Q: How can an antibody grip a helical surface where leucines lie among charged and polar side chains? That is the problem posed by this phasin domain-containing protein from Paracoccaceae.

Target: MSFQWDDFIKRVLDGASLLAAQTVKGAVDQARKDTETFLRDTREKLERWTRALAKGDLERDEFELLIAARRSNMKMHALQAAGVTQNSLERFRSGLISLLIDSAFDVVS

Starting antibody Fv: VH: EVQLVESGGGLVQPGGSLRLSCAASGFTIRSDVISWVRQAPGKGLEWVASIVLLFGLTDYADSVKGRFTISADTSKNTAYLQMNSLRAEDTAVYYCARGKIHNAGLDLWGQGTLVTVSS VL: DIQMTQSPSSLSASVGDRVTITCRASQDINKYLAWYQQKPGKAPKLLIYSADKLQSGVPSRFSGSGSGTDFTLTISSLQPEDFATYYCQQNLILAFTFGQGTKVEIK

Computed backbone of the complex, before any changes:
């Protein structure tokens, strides 16, 4: 079963819109921009790791750790410029990590 | 096969309590949006509550806030609606429904369970 | 809360007619709108998600359009099984509110 990057992006962006509406109210557009930036900047790794997950060359727990370690790569410049509090940013980052993991598991199933 | 089954409806007096269950089979509710939607006799659909387990989010319609509580037990693959301080206007068929977090739609509905609040 | 207003509340039409139902949101909901069909005594059935995406198993005579605040459900050639009540719902912001419904009746 082949991994399709466009399907993964769509799943993540739609889920991030729901997450943003509840965690960074009033800055949903900024959250989408920051998510797109992260996905673009991390594409090579995300594709490689998700393909390894699908082939069984990477265990689910290992994949989760690799994604969780990308927290520091979620710069969130647009959300910061919009004046979103640090607490709200951290809740969005945490939700985004969960969403990335879940979206990858969905597309490799 | 993928389905949702509601249970726990019935007749209750005003001020009473009732707990509805929504049992899922054929899929895991961890990453889905589970919603309760009600329909009073002869009336339209009214959203009641939703839970998004992946994000730890819940919310309620203003008409039930403070009285109803949505929850889920992932080990039993079941969502619940605890209804307290029931009023006559809560009389309705209660549906549970599922949507995917990345979709904007409830693509799976249960059969509904009737709640009647009457003296 | 986001209010969802449907027009018309009811309509009468003949088999073969083109039917248009509109839905207006009180604020911008992007593409996060769904349409449902409900027949008496049955649970609602999803027709359209994300404003214009046809749900699997739904006939191609159903289509959705719009974004932002104004949305349309179109049935290109009404069939006997399409006589039902139709609802829109916004799915962007929790209180996922419904429109009041549009009943489509046989003329």
């Amino acid at each position: 079963m082949s991994f399709q990057w466009d399907d993964f992006i769509k799943r993540v962006l739609d889920g991030a819109s729901l997450l943003a509406a509840q965690t960074v109210k009033g800055a949903v557009d900024q959250a989408r921009k920051d998510t797109e930036t992260f996905l673009r900047d991390t594409r090579e790794k995300l594709e490689r790791w998700t393909r390894a997950l699908a082939k069984g060359d990477l265990e689910r727990d290992e994949f989760e750790l690799l994604i969780a370690a990308r927290r520091s790569n979620m710069k969130m410049h647009a959300l910061q410029a919009a004046g979103v509090t640090q607490n709200s940013l951290e809740r969005f980052r945490s939700g985004l990590i969960s969403l990335l993991i879940d979206s990858a598991f969905d597309v490799v199933s | 096969e993928v389905q949702l089954v509601e249970s726990g409806g019935g007749l209750v007096q005003p001020g009473g309590s009732l707990r509805l269950s929504c049992a899922a089979s054929g899929f895991t509710i961890r990453s889905d949006v589970i919603s309760w939607v009600r329909q009073a006799p002869g009336k339209g659909l009214e959203w009641v509550a939703s839970i998004v387990l992946l994000f730890g989010l819940t919310d309620y319609a203003d008409s039930v806030k403070g009285r109803f509580t949505i929850s889920a037990d992932t080990s039993k693959n079941t969502a619940y609606l605890q209804m307290n301080s029931l009023r006559a206007e809560d009389t309705a068929v209660y549906y549970c429904a599922r949507g995917k977090i990345h979709n904007a739609g409830l693509d799976l509905w249960g059969q509904g369970t009737l709640v009647t609040v009457s003296s | 809360d986001i209010q969802m207003t449907q027009s018309p509340s009811s309509l009468s039409a003949s088999v073969g007619d083109r039917v248009t139902i509109t839905c207006r949101a009180s604020q911008d909901i992007n593409k996060y709108l769904a349409w449902y069909q409900q027949k008496p005594g049955k649970a609602p059935k999803l027709l359209i998600y994300s404003a214009d995406k046809l749900q699997s198993g739904v006939p191609s005579r159903f289509s959705g359009s719009g974004s932002g605040t104004d949305f349309t459900l179109t049935i290109s050639s009404l069939q006997p099984e399409d006589f039902a009540t139709y609802y829109c719902q916004q799915n962007l912001i929790l209180a996922f509110t419904f429109g009041q419904g549009t009943k489509v009746e046989i003329k």

A: It has to cover the hydrophobic patch while accommodating its polar neighbors. Every structure and effect here rests on a computed prediction of the interface, not a measurement. HC and LC mark the binder's heavy and light chains, each numbered sequentially.

Initially, HC Leu54 and Phe55 meet the patch around target Leu99, while HC Ile101 and LC Phe96 cover target Leu18. Salt bridges join HC Arg30 to target Asp102 and LC Lys31 to target Asp14. This design is the reference until a candidate betters it.

Q: What do HC L57I and LC L92I do?

A: Predicted binding is about the same, so the reference stands. HC Ile57 rests against target Gln22 as leucine does, and LC position 92 remains marginal, although LC Ile93 gains contact with target Ala21. Both substitutions preserve size and hydrophobicity.

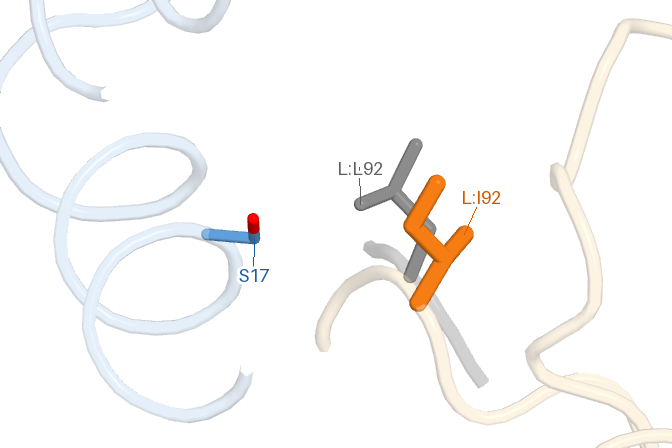
LC L92I near target Ser17, with the old side chain gray, the new one orange and the target blue. The close-ups each come from a single predicted structure, whose polar contacts are dashed; the description keeps to bonds found in a majority of the models.

Q: And HC F55Y with LC L92M?

A: This pair is expected to hurt greatly. HC Phe55 sits against target Leu19, Gly95 and Leu99, whereas LC Leu92 only grazes the surface. The candidate has no reliable placement. Burying a hydroxyl among leucines may be costly, but neither substitution is isolated.

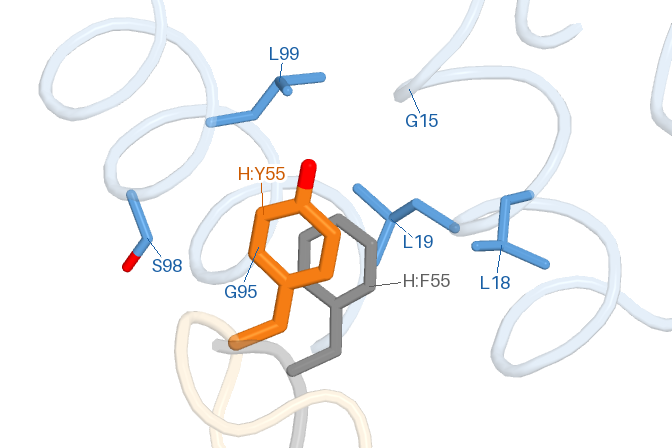
HC F55Y beside target Leu19, Gly95 and Leu99.

Q: What about LC Y32A and LC L94H?

A: Predicted binding is far weaker. LC Tyr32 hydrogen-bonds to target Asp14, Ser17 and Arg32, and LC Leu94 leans on target Gln22. Alanine cannot make those bonds and histidine adds polarity, but the new arrangement is too uncertain to show which matters.

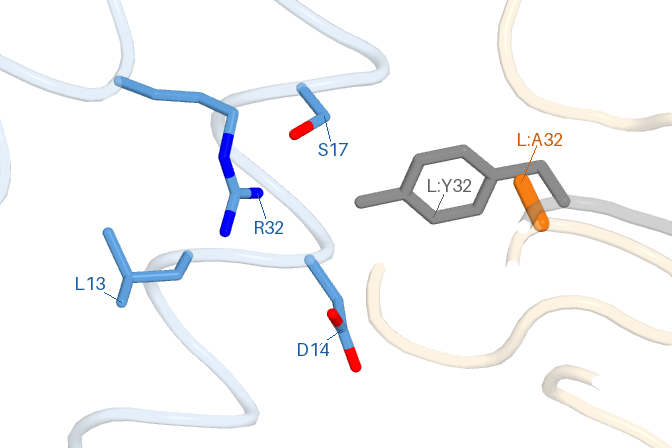
LC Y32A near target Asp14, Ser17 and Arg32.

Q: Suppose HC F55Y comes with HC R30H?

A: A large loss is predicted, with no dependable pose. Histidine is shorter than arginine and mostly neutral, so the bridge to target Asp102 probably disappears, while tyrosine again brings a polar group to the leucine patch.

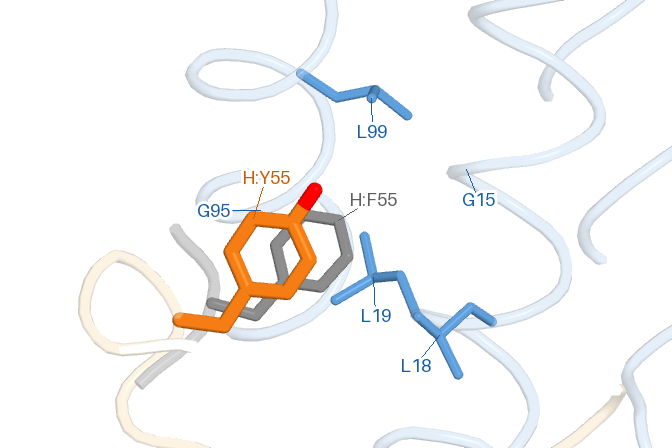
HC F55Y overlaid on the reference pose, near target Leu19, Gly95 and Leu99.

Q: How do HC L57F and LC Y32P fare?

A: Predicted binding is essentially unchanged, and neither is kept. HC Phe57 extends beyond target Gln22 to Leu19 and Thr23, while LC Pro32 gives up tyrosine's hydrogen bonds. A gain may offset a loss, or those bonds may be worth little.

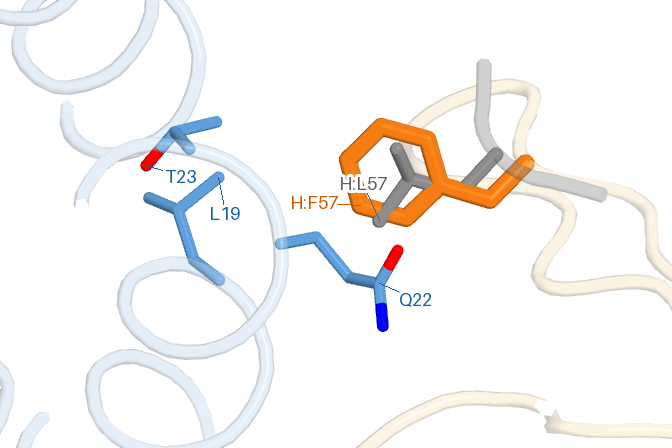
HC L57F beside target Leu19, Gln22 and Thr23.

Q: What follows from HC R30M and HC F55D?

A: Much weaker predicted binding, and no settled placement. Methionine cannot form the salt bridge to target Asp102, and aspartate puts a charge where a ring meets leucines. Stripping water from that charge would likely be expensive.

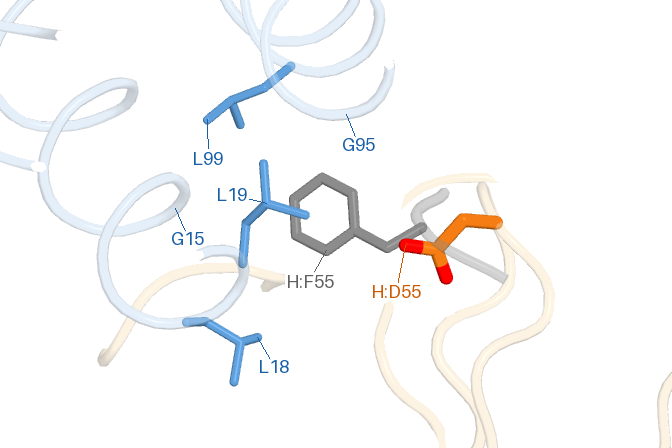
HC F55D overlaid on the reference pose, near target Leu19, Gly95 and Leu99.

Q: And LC Y32K alone?

A: It is expected to help, and this candidate becomes the reference. Tyrosine's hydrogen bonds give way to a salt bridge with target Asp14. A flexible, positive side chain plausibly suits that acidic spot, even though LC Phe96 loses contact with target Leu18.

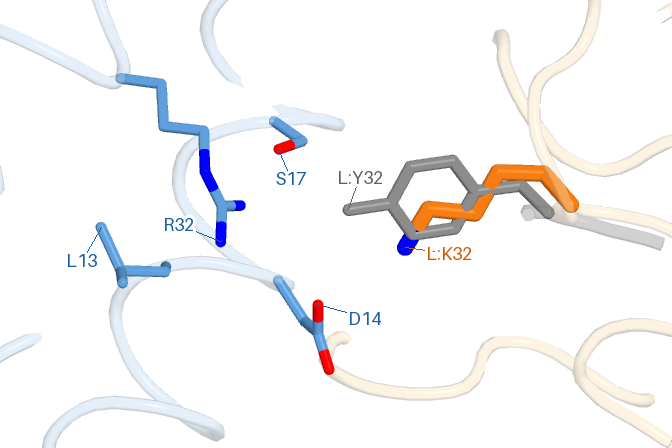
LC Y32K near target Asp14, Ser17 and Arg32.

Q: What of HC L57I with LC N91R?

A: Together they are expected to hurt badly, leaving the pose unresolved. The reference has HC Leu57 against target Gln22 and LC Asn91 just reaching target Leu18. Since HC L57I is tolerated in an earlier pair, suspicion falls on placing bulky, charged arginine beside Leu18.

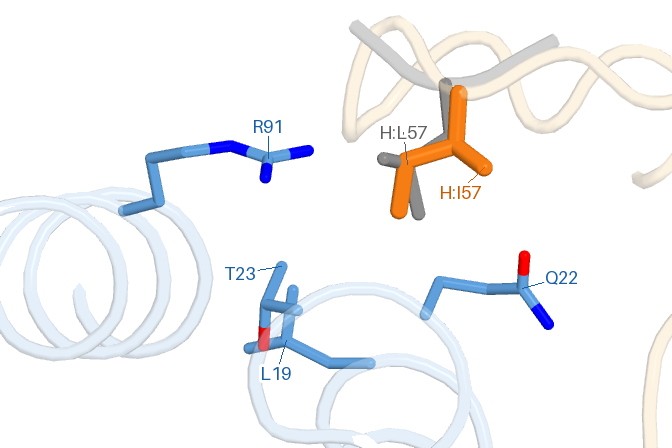
HC L57I near target Leu19, Gln22, Thr23 and Arg91.

Q: What does HC R30Q do by itself?

A: It makes predicted binding far weaker, with no trustworthy pose. In this reference HC Arg30 only brushes target Asp102, so the contacts do not explain so large an effect.

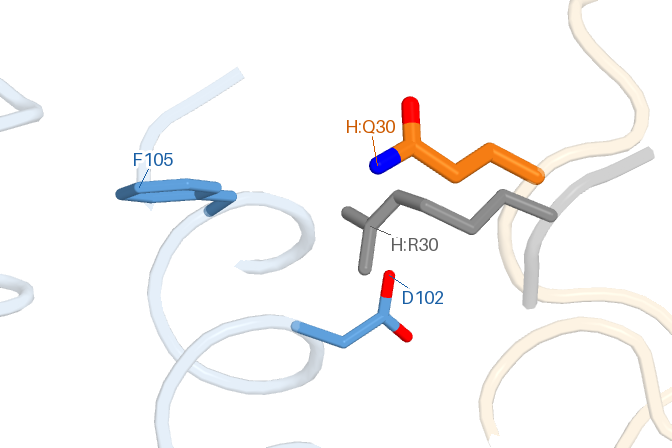
HC R30Q overlaid on the reference pose, near target Asp102 and Phe105.

Q: And HC R30Y with LC I93S?

A: Predicted binding is stronger, and both enter the reference. HC Tyr30 makes no lasting contact, and LC Ser93 trades isoleucine's packing against target Ala21 for glancing contacts. Elsewhere, HC Leu57 gains target Thr23 and HC Ile101 gains target Leu18, while LC Lys32 loses its salt bridge. The benefit may come from that resettling. Evidently HC position 30 need not be positive.

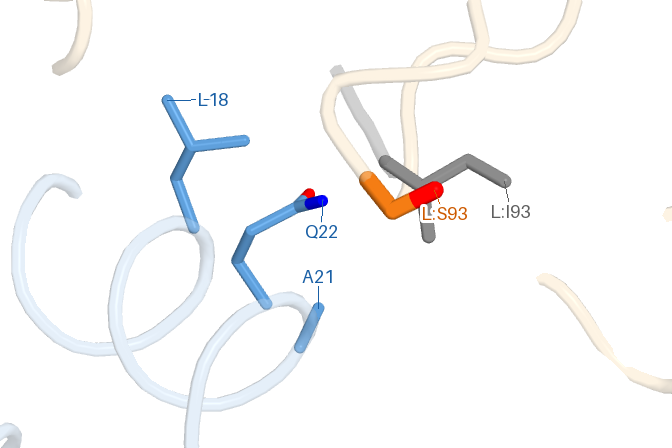
LC I93S near target Leu18, Ala21 and Gln22.

Q: How about HC H102L and LC S93G?

A: They are expected to hurt and are not kept. HC His102 hydrogen-bonds to target Arg11; leucine cannot, and lies against target Lys10 and Asp14. HC Ser31 also switches its hydrogen bond from target Asp102 to Arg11. LC Gly93 retains serine's faint contacts, making histidine's loss the likelier cause, though unproven.

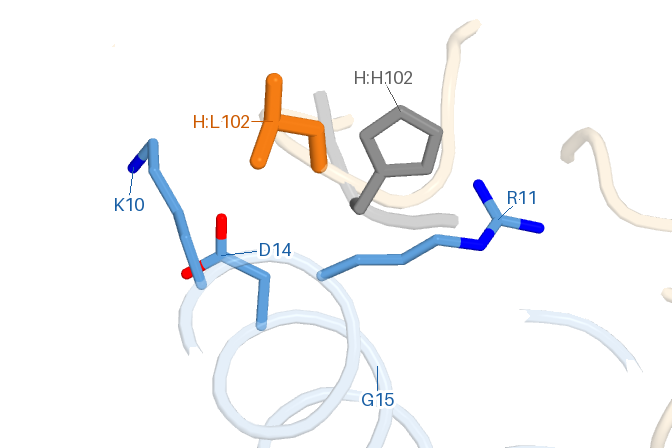
HC H102L beside target Lys10, Arg11 and Asp14.

Q: What happens with HC F55Y and LC L94Y?

A: Predicted binding drops steeply, and no convincing pose emerges. LC Leu94 fits against target Leu18 and Gln22, with a backbone hydrogen bond to the latter. Tyrosine might crowd that fit, although every candidate carrying HC F55Y so far fares similarly.

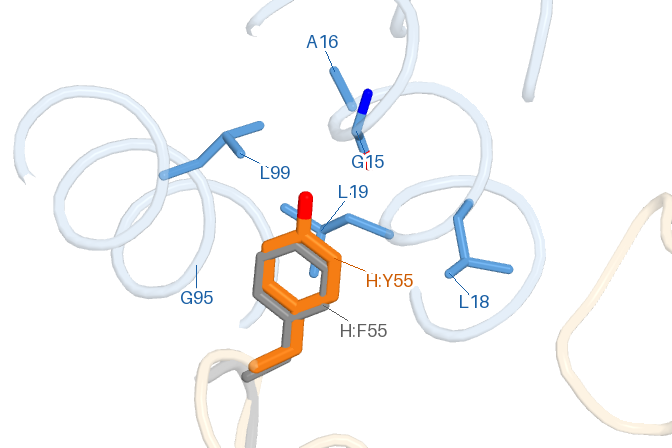
HC F55Y overlaid on the reference pose, near target Leu18, Leu19 and Leu99.

Q: And HC I101V with HC A104P?

A: This pair is expected to help and is carried forward. The smaller HC Val101 keeps target Gly15 but releases Leu18, and HC position 104 has no stable target contact either way. Proline might stiffen the loop; the contacts alone do not explain the gain.

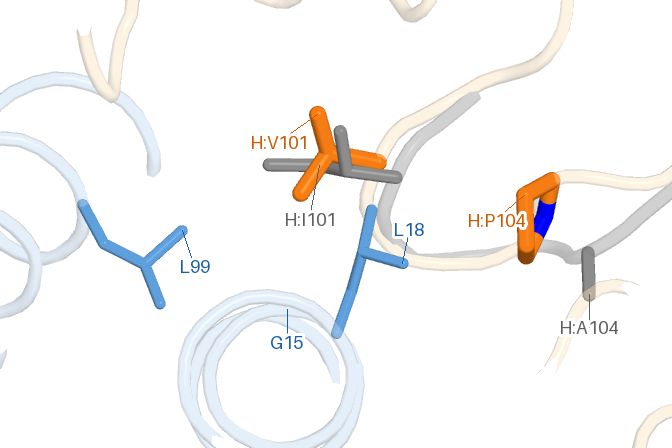
HC I101V and HC A104P with target Gly15, Leu18 and Leu99.

Q: What about LC K53S and LC L92F?

A: Stronger predicted binding makes this the reference. Where LC Leu92 skims target Leu18 and Ala21, phenylalanine settles against Ala21 and Val28. LC position 53 stays off the interface, so the ring's greater hydrophobic reach is the likelier explanation, though it is not tested alone.

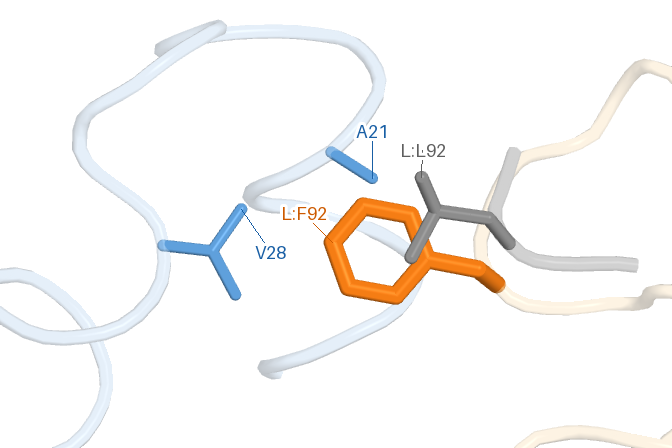
LC L92F beside target Ala21 and Val28.

Q: And HC F55L with LC S93I?

A: Binding is predicted to be much weaker, and the binder adopts a different pose. HC Leu55 meets target Trp49 and Leu58 instead of the Leu19 patch, while LC Ile93 moves to target Glu62 and Leu66. Hydrophobicity alone may not replace the ring, but both substitutions could contribute.

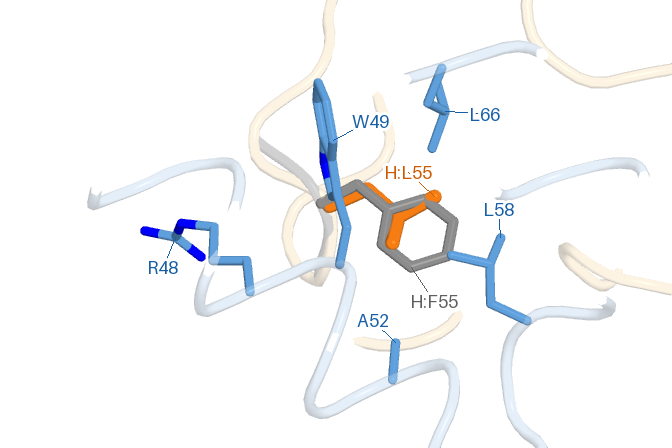
HC F55L with the old binder overlaid on the new pose, near target Trp49, Leu58 and Leu66.

Q: Which design is best overall?

A: The one carrying HC R30Y, I101V and A104P with LC Y32K, K53S, L92F and I93S. Its predicted binding is far stronger than the starting design's, and its interface is confidently modelled.

Final design: VH: EVQLVESGGGLVQPGGSLRLSCAASGFTIYSDVISWVRQAPGKGLEWVASIVLLFGLTDYADSVKGRFTISADTSKNTAYLQMNSLRAEDTAVYYCARGKVHNPGLDLWGQGTLVTVSS VL: DIQMTQSPSSLSASVGDRVTITCRASQDINKKLAWYQQKPGKAPKLLIYSADSLQSGVPSRFSGSGSGTDFTLTISSLQPEDFATYYCQQNFSLAFTFGQGTKVEIK

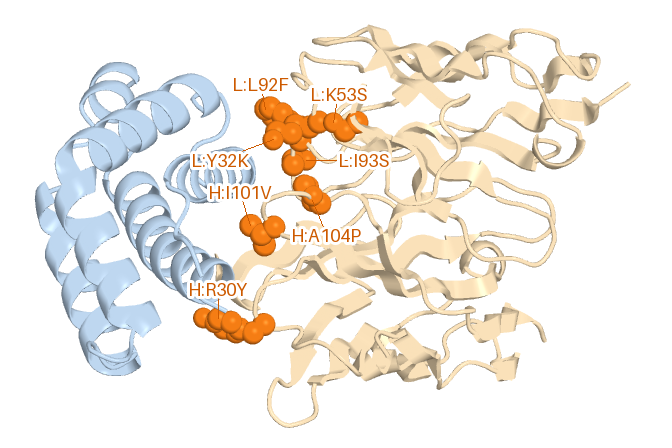
The final complex, with the target pale blue, the binder pale orange and changed side chains as orange spheres.

Q: What does this target want from a binder?

A: The predictions favor a hydrophobic center: HC Leu54 and Phe55 around target Leu99, HC Leu57 against target Gln22 and Thr23, LC Leu94 against target Leu18 and Gln22, and compact HC Val101 over target Gly15. Aromatic LC Phe92 extends it toward target Val28. Around this they favor hydrogen bonds from HC Ser31, Asp59 and His102 to target Asp102, Gln22 and Arg11, respectively; no salt bridge persists.

Judging from paired substitutions, they disfavor replacing HC Phe55 or His102, putting polar rings at LC position 94, and placing arginine at LC position 91. Glutamine at HC position 30 is disfavored on its own.